User: The target is a GNAT acetyltransferase domain-containing protein from Actinomycetes, and the binder is an antibody Fv.

Target: MTYRFVDTVPTVEEHGALAISVGWHGDFHWESVPASLAGSLCGVVAYDGEEQPVAMGRVVGDGAFYFYLQDVAVHPDHQRQGLGSQVIRRLRDQIEAMAGADCFVGLFATPDGQTLYAREGFVAENTVGMWQVLRPGKE

Starting design: VH: QVELVQSGAEVKKPGESLKISCKGSGYDFDLSPIGWVRQAPGKGLEWMGIIFILFSVTRYSPSFQGQVTISADKSISTAYLQWSSLKASDTAMYYCATEGPRSYAFAYWGQGTLVTVSS VL: DIALTQPASVSGSPGQSITISCTGTSSFTIKNKKVSWYQQHPGKAPKLMIYDVSSRASGVSNRFSGSKSGNTASLTISGLQAEDEADYYCSSFSKKEKVSVFGGGTKLTVL

Co-folded model of the target and the binder:
């Protein structure tokens, strides 16, 4: 299968289609997704031979020192084709072009995604990832 | 306030078709999916499937795949559950429900539509 | 068959605490899944009580709490009141299978 990669932030439609395909529909506040995507530093979308989006990823951060990978996903029917690794490598290339010096690149991996990131040089040691969900002033 | 209002009770014979509706208000209808849940008389809840309205994508429980059709009409904020040929075993209460923001749980429910299929 | 196992019934006296269990089956395990809980009074639509294992839905009393250990989720109701008498259902969504299931339901009787 031949895939076409474009170094662009996914559209709302592309993000939604891929998020649904990997079972993430309940992980997003959909009203906020347009603003979230607009805040991306860069991104990647891969297309199959019928021009359907089959993989994505994006970067958020300050554009200089702190960079975080987000929304890295590969459509289930197109997994095990190297798409995940290619998305990550393209995101790193875009980060390197953006940063003027050594920089931090981080992420939170799903359990199933840990092996992919480890192969691409990410480590899960020497620091502890911590998170919470904030719900501003409303129920 | 989020509200889901379902169409009225139906009495049908085996082999007839049926389309029941669920109209949403008080929220942006496209941004939350609509799920359908069956409850046979005296029995528990059964997840039937869900429609992601923003993308016109449907997903069915394996038990219901090919048995029903879930659809929506965004222009009138309405979702549908449809049978092409009813069976007596389709006698049940049918609920529509929608998920809350950033949730996989059904936060809001319609009042239910009782479907009775008997010869 | 995709199902979650719940006891058919539980009972308690006013003011006591009770716990309702929800255990994954061989066809649907819940160790790494989110779980929600619904209350249903006779003749009424279900009401969401707990989502994401332990988060209370808006307007739900802090007498209701949720937890999970391994393949078993639990709903605990403290300070039992007559109005808590209802059917309770657990539910879980599988991101991999992209389907949800409900448990068989538990009838809570307040004596």
């Amino acid at each position: 299968m031949t895939y076409r990669f474009v170094d662009t932030v996914p559209t709302v439609e592309e993000h939604g289609a891929l998020a649904i395909s990997v079972g993430w529909h309940g992980d997003f506040h959909w009203e906020s997704v347009p603003a979230s995507l607009a805040g991306s530093l860069c991104g990647v979308v891969a297309y199959d031979g019928e021009e359907q989006p089959v993989a994505m990823g994006r970067v958020v951060g300050d554009g200089a020192f702190y960079f975080y990978l987000q929304d890295v996903a590969v459509h289930p029917d197109h997994q095990r084709q190297g798409l995940g690794s290619q998305v990550i490598r393209r995101l790193r290339d875009q980060i390197e072009a953006m940063a003027g010096a050594d920089c931090f690149v981080g992420l939170f991996a799903t359990p199933d995604g840990q092996t992919l990131y480890a192969r691409e040089g990410f480590v899960a040691e020497n620091t502890v990832g911590m998170w919470q969900v904030l719900r501003p002033g409303k129920e | 306030q989020v509200e889901l209002v379902q169409s009225g009770a139906e009495v049908k014979k085996p082999g007839e078709s049926l389309k029941i509706s669920c109209k949403g208000s008080g929220y942006d209808f496209d941004l939350s999916p609509i799920g359908w849940v069956r409850q046979a008389p005296g029995k528990g809840l059964e997840w039937m499937g869900i429609i992601f309205i923003l993308f016109s994508v449907t997903r069915y429980s394996p038990s219901f795949q090919g048995q029903v059709t879930i659809s929506a009409d965004k222009s009138i904020s309405t979702a549908y559950l449809q049978w092409s040929s009813l069976k007596a075993s389709d006698t049940a209460m049918y609920y529509c429900a929608t998920e809350g923001p950033r949730s996989y749980a059904f936060a809001y429910w319609g009042q239910g539509t009782l479907v009775t299929v008997s010869s | 068959d995709i199902a979650l196992t719940q006891p058919a019934s539980v009972s308690g006296s006013p003011g006591q605490s009770i716990t309702i269990s929800c255990t994954g089956t061989s066809s649907f395990t819940i160790k790494n899944k989110k779980v929600s809980w619904y209350q249903q009074h006779p003749g009424k639509a279900p009401k969401l009580m707990i989502y994401d294992v332990s988060s209370r839905a808006s307007g739900v009393s802090n007498r209701f709490s949720g937890s999970k250990s391994g393949n078993t989720a639990s709903l605990t109701i403290s300070g039992l009141q007559a109005e808590d008498e209802a059917d309770y259902y657990c539910s879980s969504f599988s991101k991999k299978e992209k389907v949800s299931v409900f448990g068989g339901g538990t009838k809570l009787t307040v004596l």

Where is the site?

Model: It centres on the target loop from G23 to H29, flanked by helical residues including I20, S21, W30 and E31. Numbering is sequential along each chain, with binder positions marked heavy or light. All structures and outcomes here are model predictions, untested by experiment.

User: Do F to P at heavy position 55 and F to M at light position 93 together make a better or worse binder?

Model: A far worse one, by prediction. Heavy F55, in CDR-H2, rests against target G16, I20 and W30, and light F93, in CDR-L3, against target G23 and H25. The mutant cannot be placed reliably. Losing aromatic surface may explain this, but neither mutation can be blamed separately. Both are dropped.

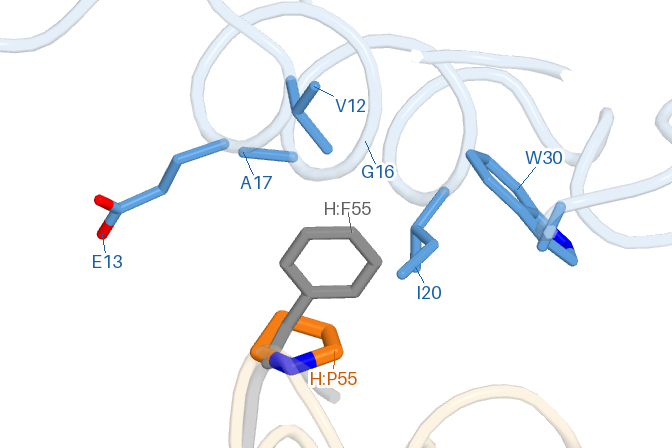
F to P at heavy 55, overlaid on the earlier pose, with the old side chain gray, the new orange, and target residues including G16, I20 and W30 blue. Dashes in these pictures mark polar contacts in a single prediction; some don't hold up in repeat predictions, and the text doesn't count them.

User: Does K to L at light position 95 tend to improve or spoil binding?

Model: It is predicted to spoil it badly. This CDR-L3 lysine touches target G23 and forms a salt bridge with D27. Leucine has no charge to pair with that carboxylate, and no dependable pose emerges. Lysine stays.

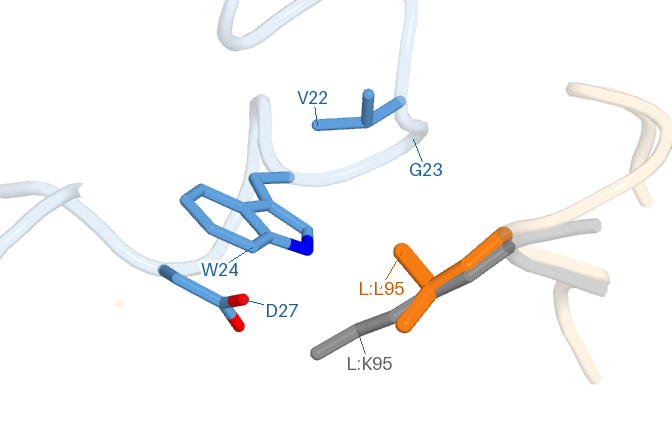
K to L at light 95, overlaid on the earlier pose near target G23 and D27.

User: Is binding gained or reduced with K to Q at light position 95?

Model: Sharply reduced, in the model, and the binding arrangement becomes uncertain. Glutamine is polar but neutral, which suggests that polarity alone cannot replace the charge facing target D27.

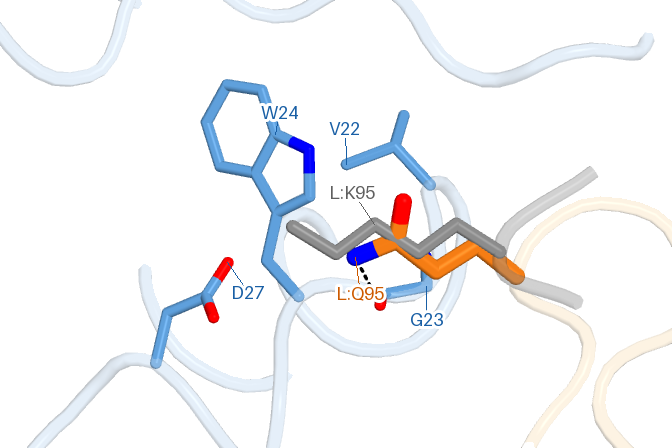
K to Q at light 95, near target G23, W24 and D27.

User: Would F to S at heavy position 52 bind any differently from the best design so far?

Model: No, predicted binding is essentially the same. The CDR-H2 phenylalanine lies against target I20 and H25, whereas serine only grazes I20. Heavy Y104 also loses its hydrogen bond to the target's W24 backbone, and light F93 loses G23. New contacts may compensate: heavy L54 with target W30, heavy V57 with I20, and light N32 with P111. The starting design remains the reference.

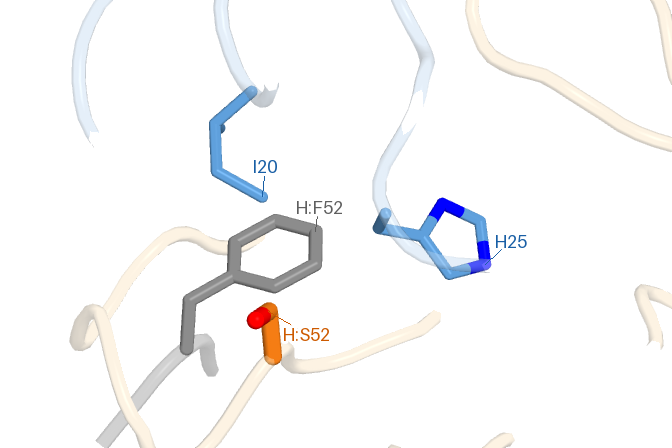
F to S at heavy 52, beside target I20 and H25.

User: Predict the consequence of S to N at heavy position 103 for target engagement.

Model: Probably much weaker engagement, so serine stays. This CDR-H3 residue shares a backbone-to-backbone hydrogen bond with target G26, and the mutant has no trustworthy pose. Asparagine has the same backbone groups, so its larger side chain may crowd the close approach or alter the loop's shape.

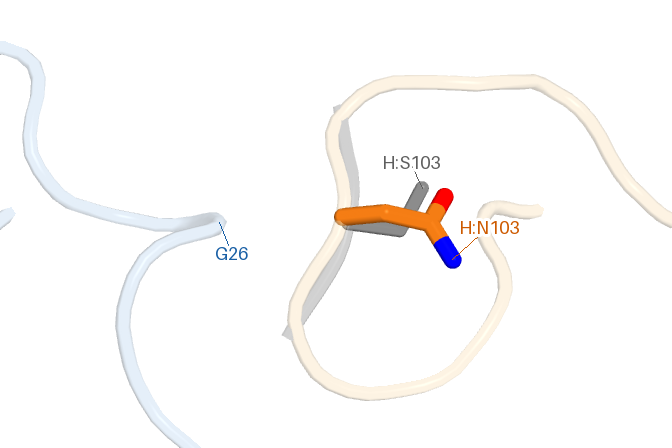
S to N at heavy 103, beside target G26.

User: Is the binder better or worse with E to Q at heavy position 99 plus Y to Q at heavy position 104?

Model: Far worse, as computed. In CDR-H3, heavy E99 touches and hydrogen-bonds to target H25. Heavy Y104 lies along target W24 through D27, hydrogen-bonding to D27 and the backbones of G23, W24 and G26. The mutant finds no convincing placement, plausibly because this network breaks, though each mutation's share is unknown. Neither is kept.

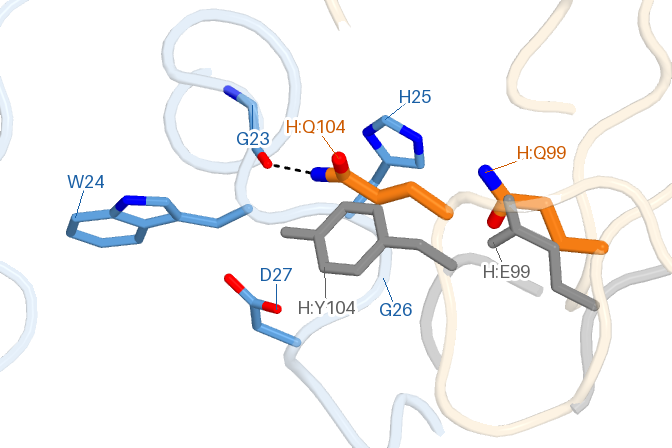
E to Q at heavy 99 and Y to Q at heavy 104, with target G23 through D27.

User: Does S to Y at light position 100 tend to help or harm binding?

Model: It is expected to help. The CDR-L3 serine makes no steady target contact, while tyrosine hydrogen-bonds to target H25. Its longer reach probably brings a hydroxyl within range of the histidine. Heavy E99 stops packing against H25 but keeps its hydrogen bond. This becomes the best design so far.

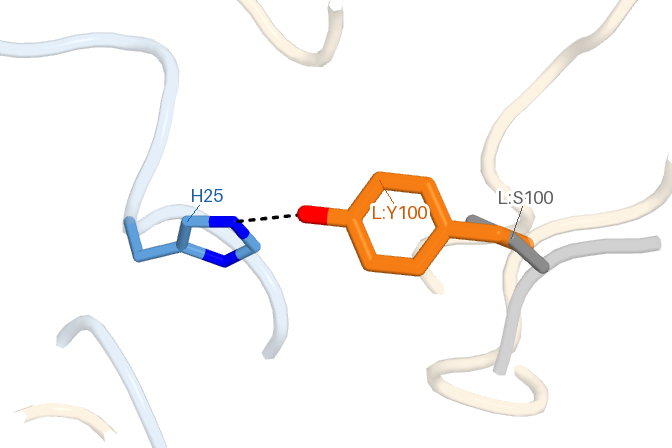
S to Y at light 100, beside target H25.

User: Is binding gained or reduced with R to L at light position 56?

Model: Neither; the prediction is about unchanged. Neither residue at this CDR-L2 position has a lasting target contact, which probably explains why the charge matters little. The mutation is not carried forward.

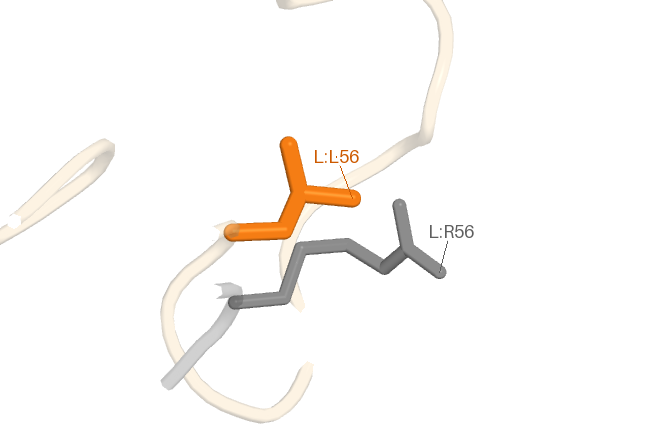
R to L at light 56, with no target residue close enough to draw.

User: Would Y to W at heavy position 104 change how strongly it binds?

Model: Yes, it is modelled to bind far more weakly, with no reliable pose. Tryptophan is aromatic but bulkier and lacks the hydroxyl, so it probably cannot reproduce tyrosine's fit and hydrogen bonds along target G23 through D27. Tyrosine stays.

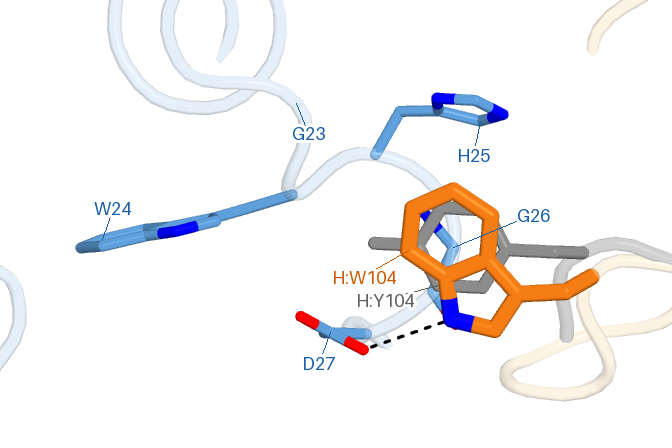
Y to W at heavy 104, with target G23 through D27.

User: Predict the effect on engagement of D to N at heavy position 28 with L to K at heavy position 54.

Model: Probably stronger engagement. Neither original residue contacts the target steadily. Heavy N28, in CDR-H1, now brushes target E31, and heavy K54, in CDR-H2, brushes target V12. Such faint contacts explain little. A more positive binder surface may suit target E13 and E31, but neither mutation is isolated. Both enter the best design so far.

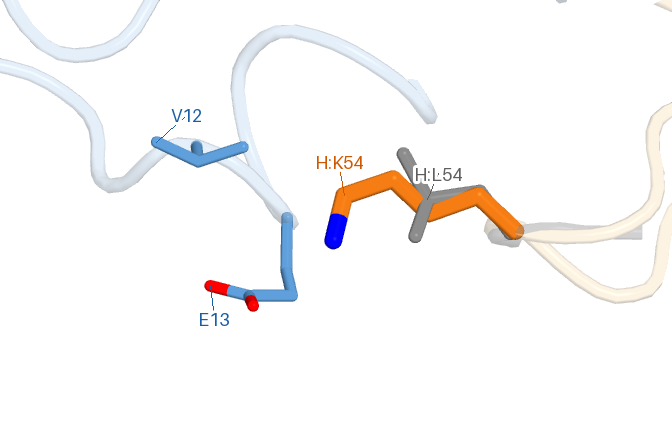
L to K at heavy 54, near target V12 and E13.

User: Does K to A at light position 95 make a better or worse binder?

Model: A worse one, by prediction. In the current design, lysine touches target G23 and W24 and pairs with D27. Alanine keeps only G23, and light K98 loses its own G23 contact. The decline is milder than with leucine or glutamine, although those are in a different background. All three remove the charge, pointing to the salt bridge, and lysine is retained.

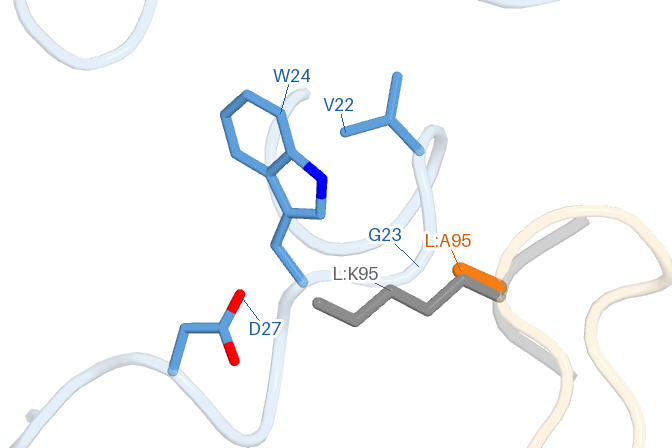
K to A at light 95, near target G23, W24 and D27.

User: Does Y to R at heavy position 104 tend to improve or spoil binding?

Model: It is computed to spoil it severely, leaving the pose unresolved. Arginine can donate hydrogen bonds and might pair with target D27, but its flexible chain seems a poor substitute for a phenol ring fitted against the loop. The mutant is set aside.

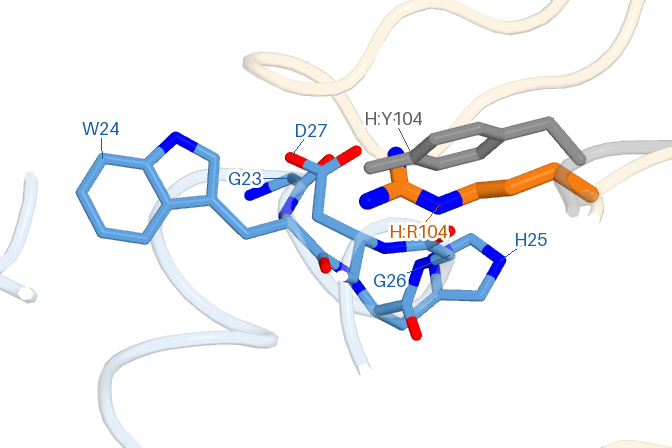
Y to R at heavy 104, overlaid on the earlier pose with target G23 through D27.

User: Is binding gained or reduced with R to F at heavy position 102 and K to V at light position 98?

Model: Greatly reduced, in the prediction. Heavy R102, in CDR-H3, leans on target F28 and H29; phenylalanine keeps both and adds D27. Light K98, in CDR-L3, touches target S21 and G23 and hydrogen-bonds to the S21 backbone; valine merely skims I20, S21 and G23. Heavy S103 also loses its backbone bond to target G26. The lost hydrogen bonds may outweigh the added packing, though either mutation could be responsible. Both are dropped.

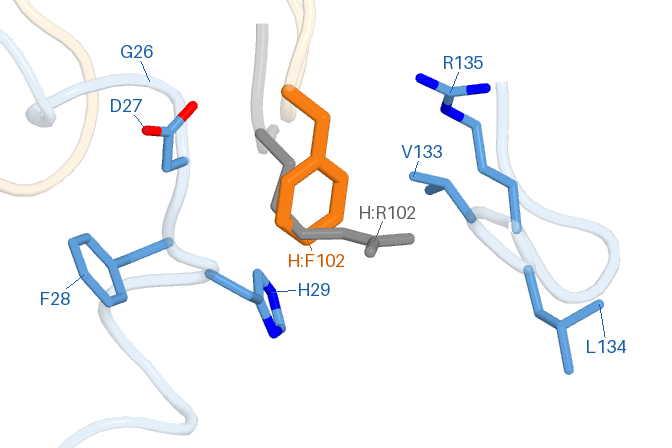
R to F at heavy 102, near target D27, F28, H29 and R135.

User: Would L to W at heavy position 31 bind any differently from the best design so far?

Model: Yes, more strongly, according to the model. The CDR-H1 leucine meets target W30 and E31. Tryptophan also reaches V12 and P34, so its broad ring probably covers this largely nonpolar patch better. Heavy N28 now packs against and hydrogen-bonds to target E31, and heavy F55 gains V12. The mutation is kept.

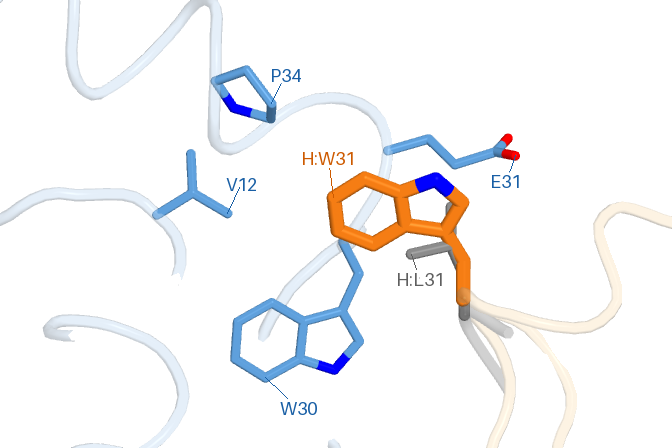
L to W at heavy 31, with target V12, W30, E31 and P34.

User: Which design is best overall?

Model: The one carrying heavy N28, heavy W31, heavy K54 and light Y100. It is predicted to be far better than the start, with moderate confidence in its interface.

Sequence: VH: QVELVQSGAEVKKPGESLKISCKGSGYNFDWSPIGWVRQAPGKGLEWMGIIFIKFSVTRYSPSFQGQVTISADKSISTAYLQWSSLKASDTAMYYCATEGPRSYAFAYWGQGTLVTVSS VL: DIALTQPASVSGSPGQSITISCTGTSSFTIKNKKVSWYQQHPGKAPKLMIYDVSSRASGVSNRFSGSKSGNTASLTISGLQAEDEADYYCSSFSKKEKVYVFGGGTKLTVL

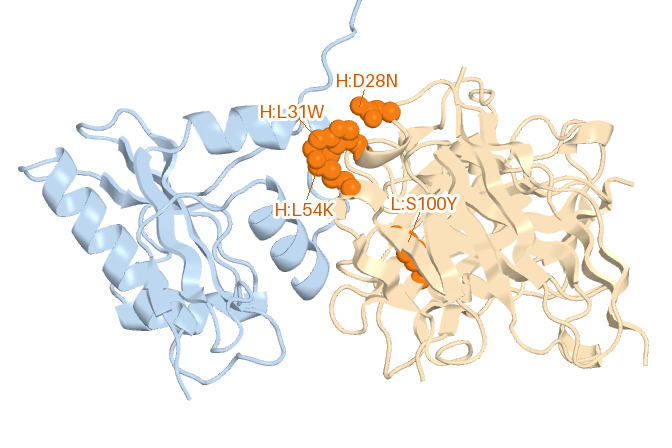
The whole final complex, with the target pale blue, the binder pale orange and side chains differing from the start as orange spheres.

User: What does this target want from a binder?

Model: The predictions favor precise polar contacts at the target loop: tyrosine at heavy 104 along G23 through D27, a small serine at heavy 103 beside G26, lysine at light 95 for D27, and tyrosine at light 100 for H25. On the helices, they favor a large aromatic at heavy 31, and the pair of heavy N28 and K54.

Heavy F55, E99 and R102 and light F93 and K98 look worth keeping, though that evidence comes only from paired mutations. Heavy 52 tolerates serine, and light 56 leucine. The predictions argue against neutralizing light 95, enlarging heavy 103 to asparagine, or replacing heavy Y104, even with tryptophan.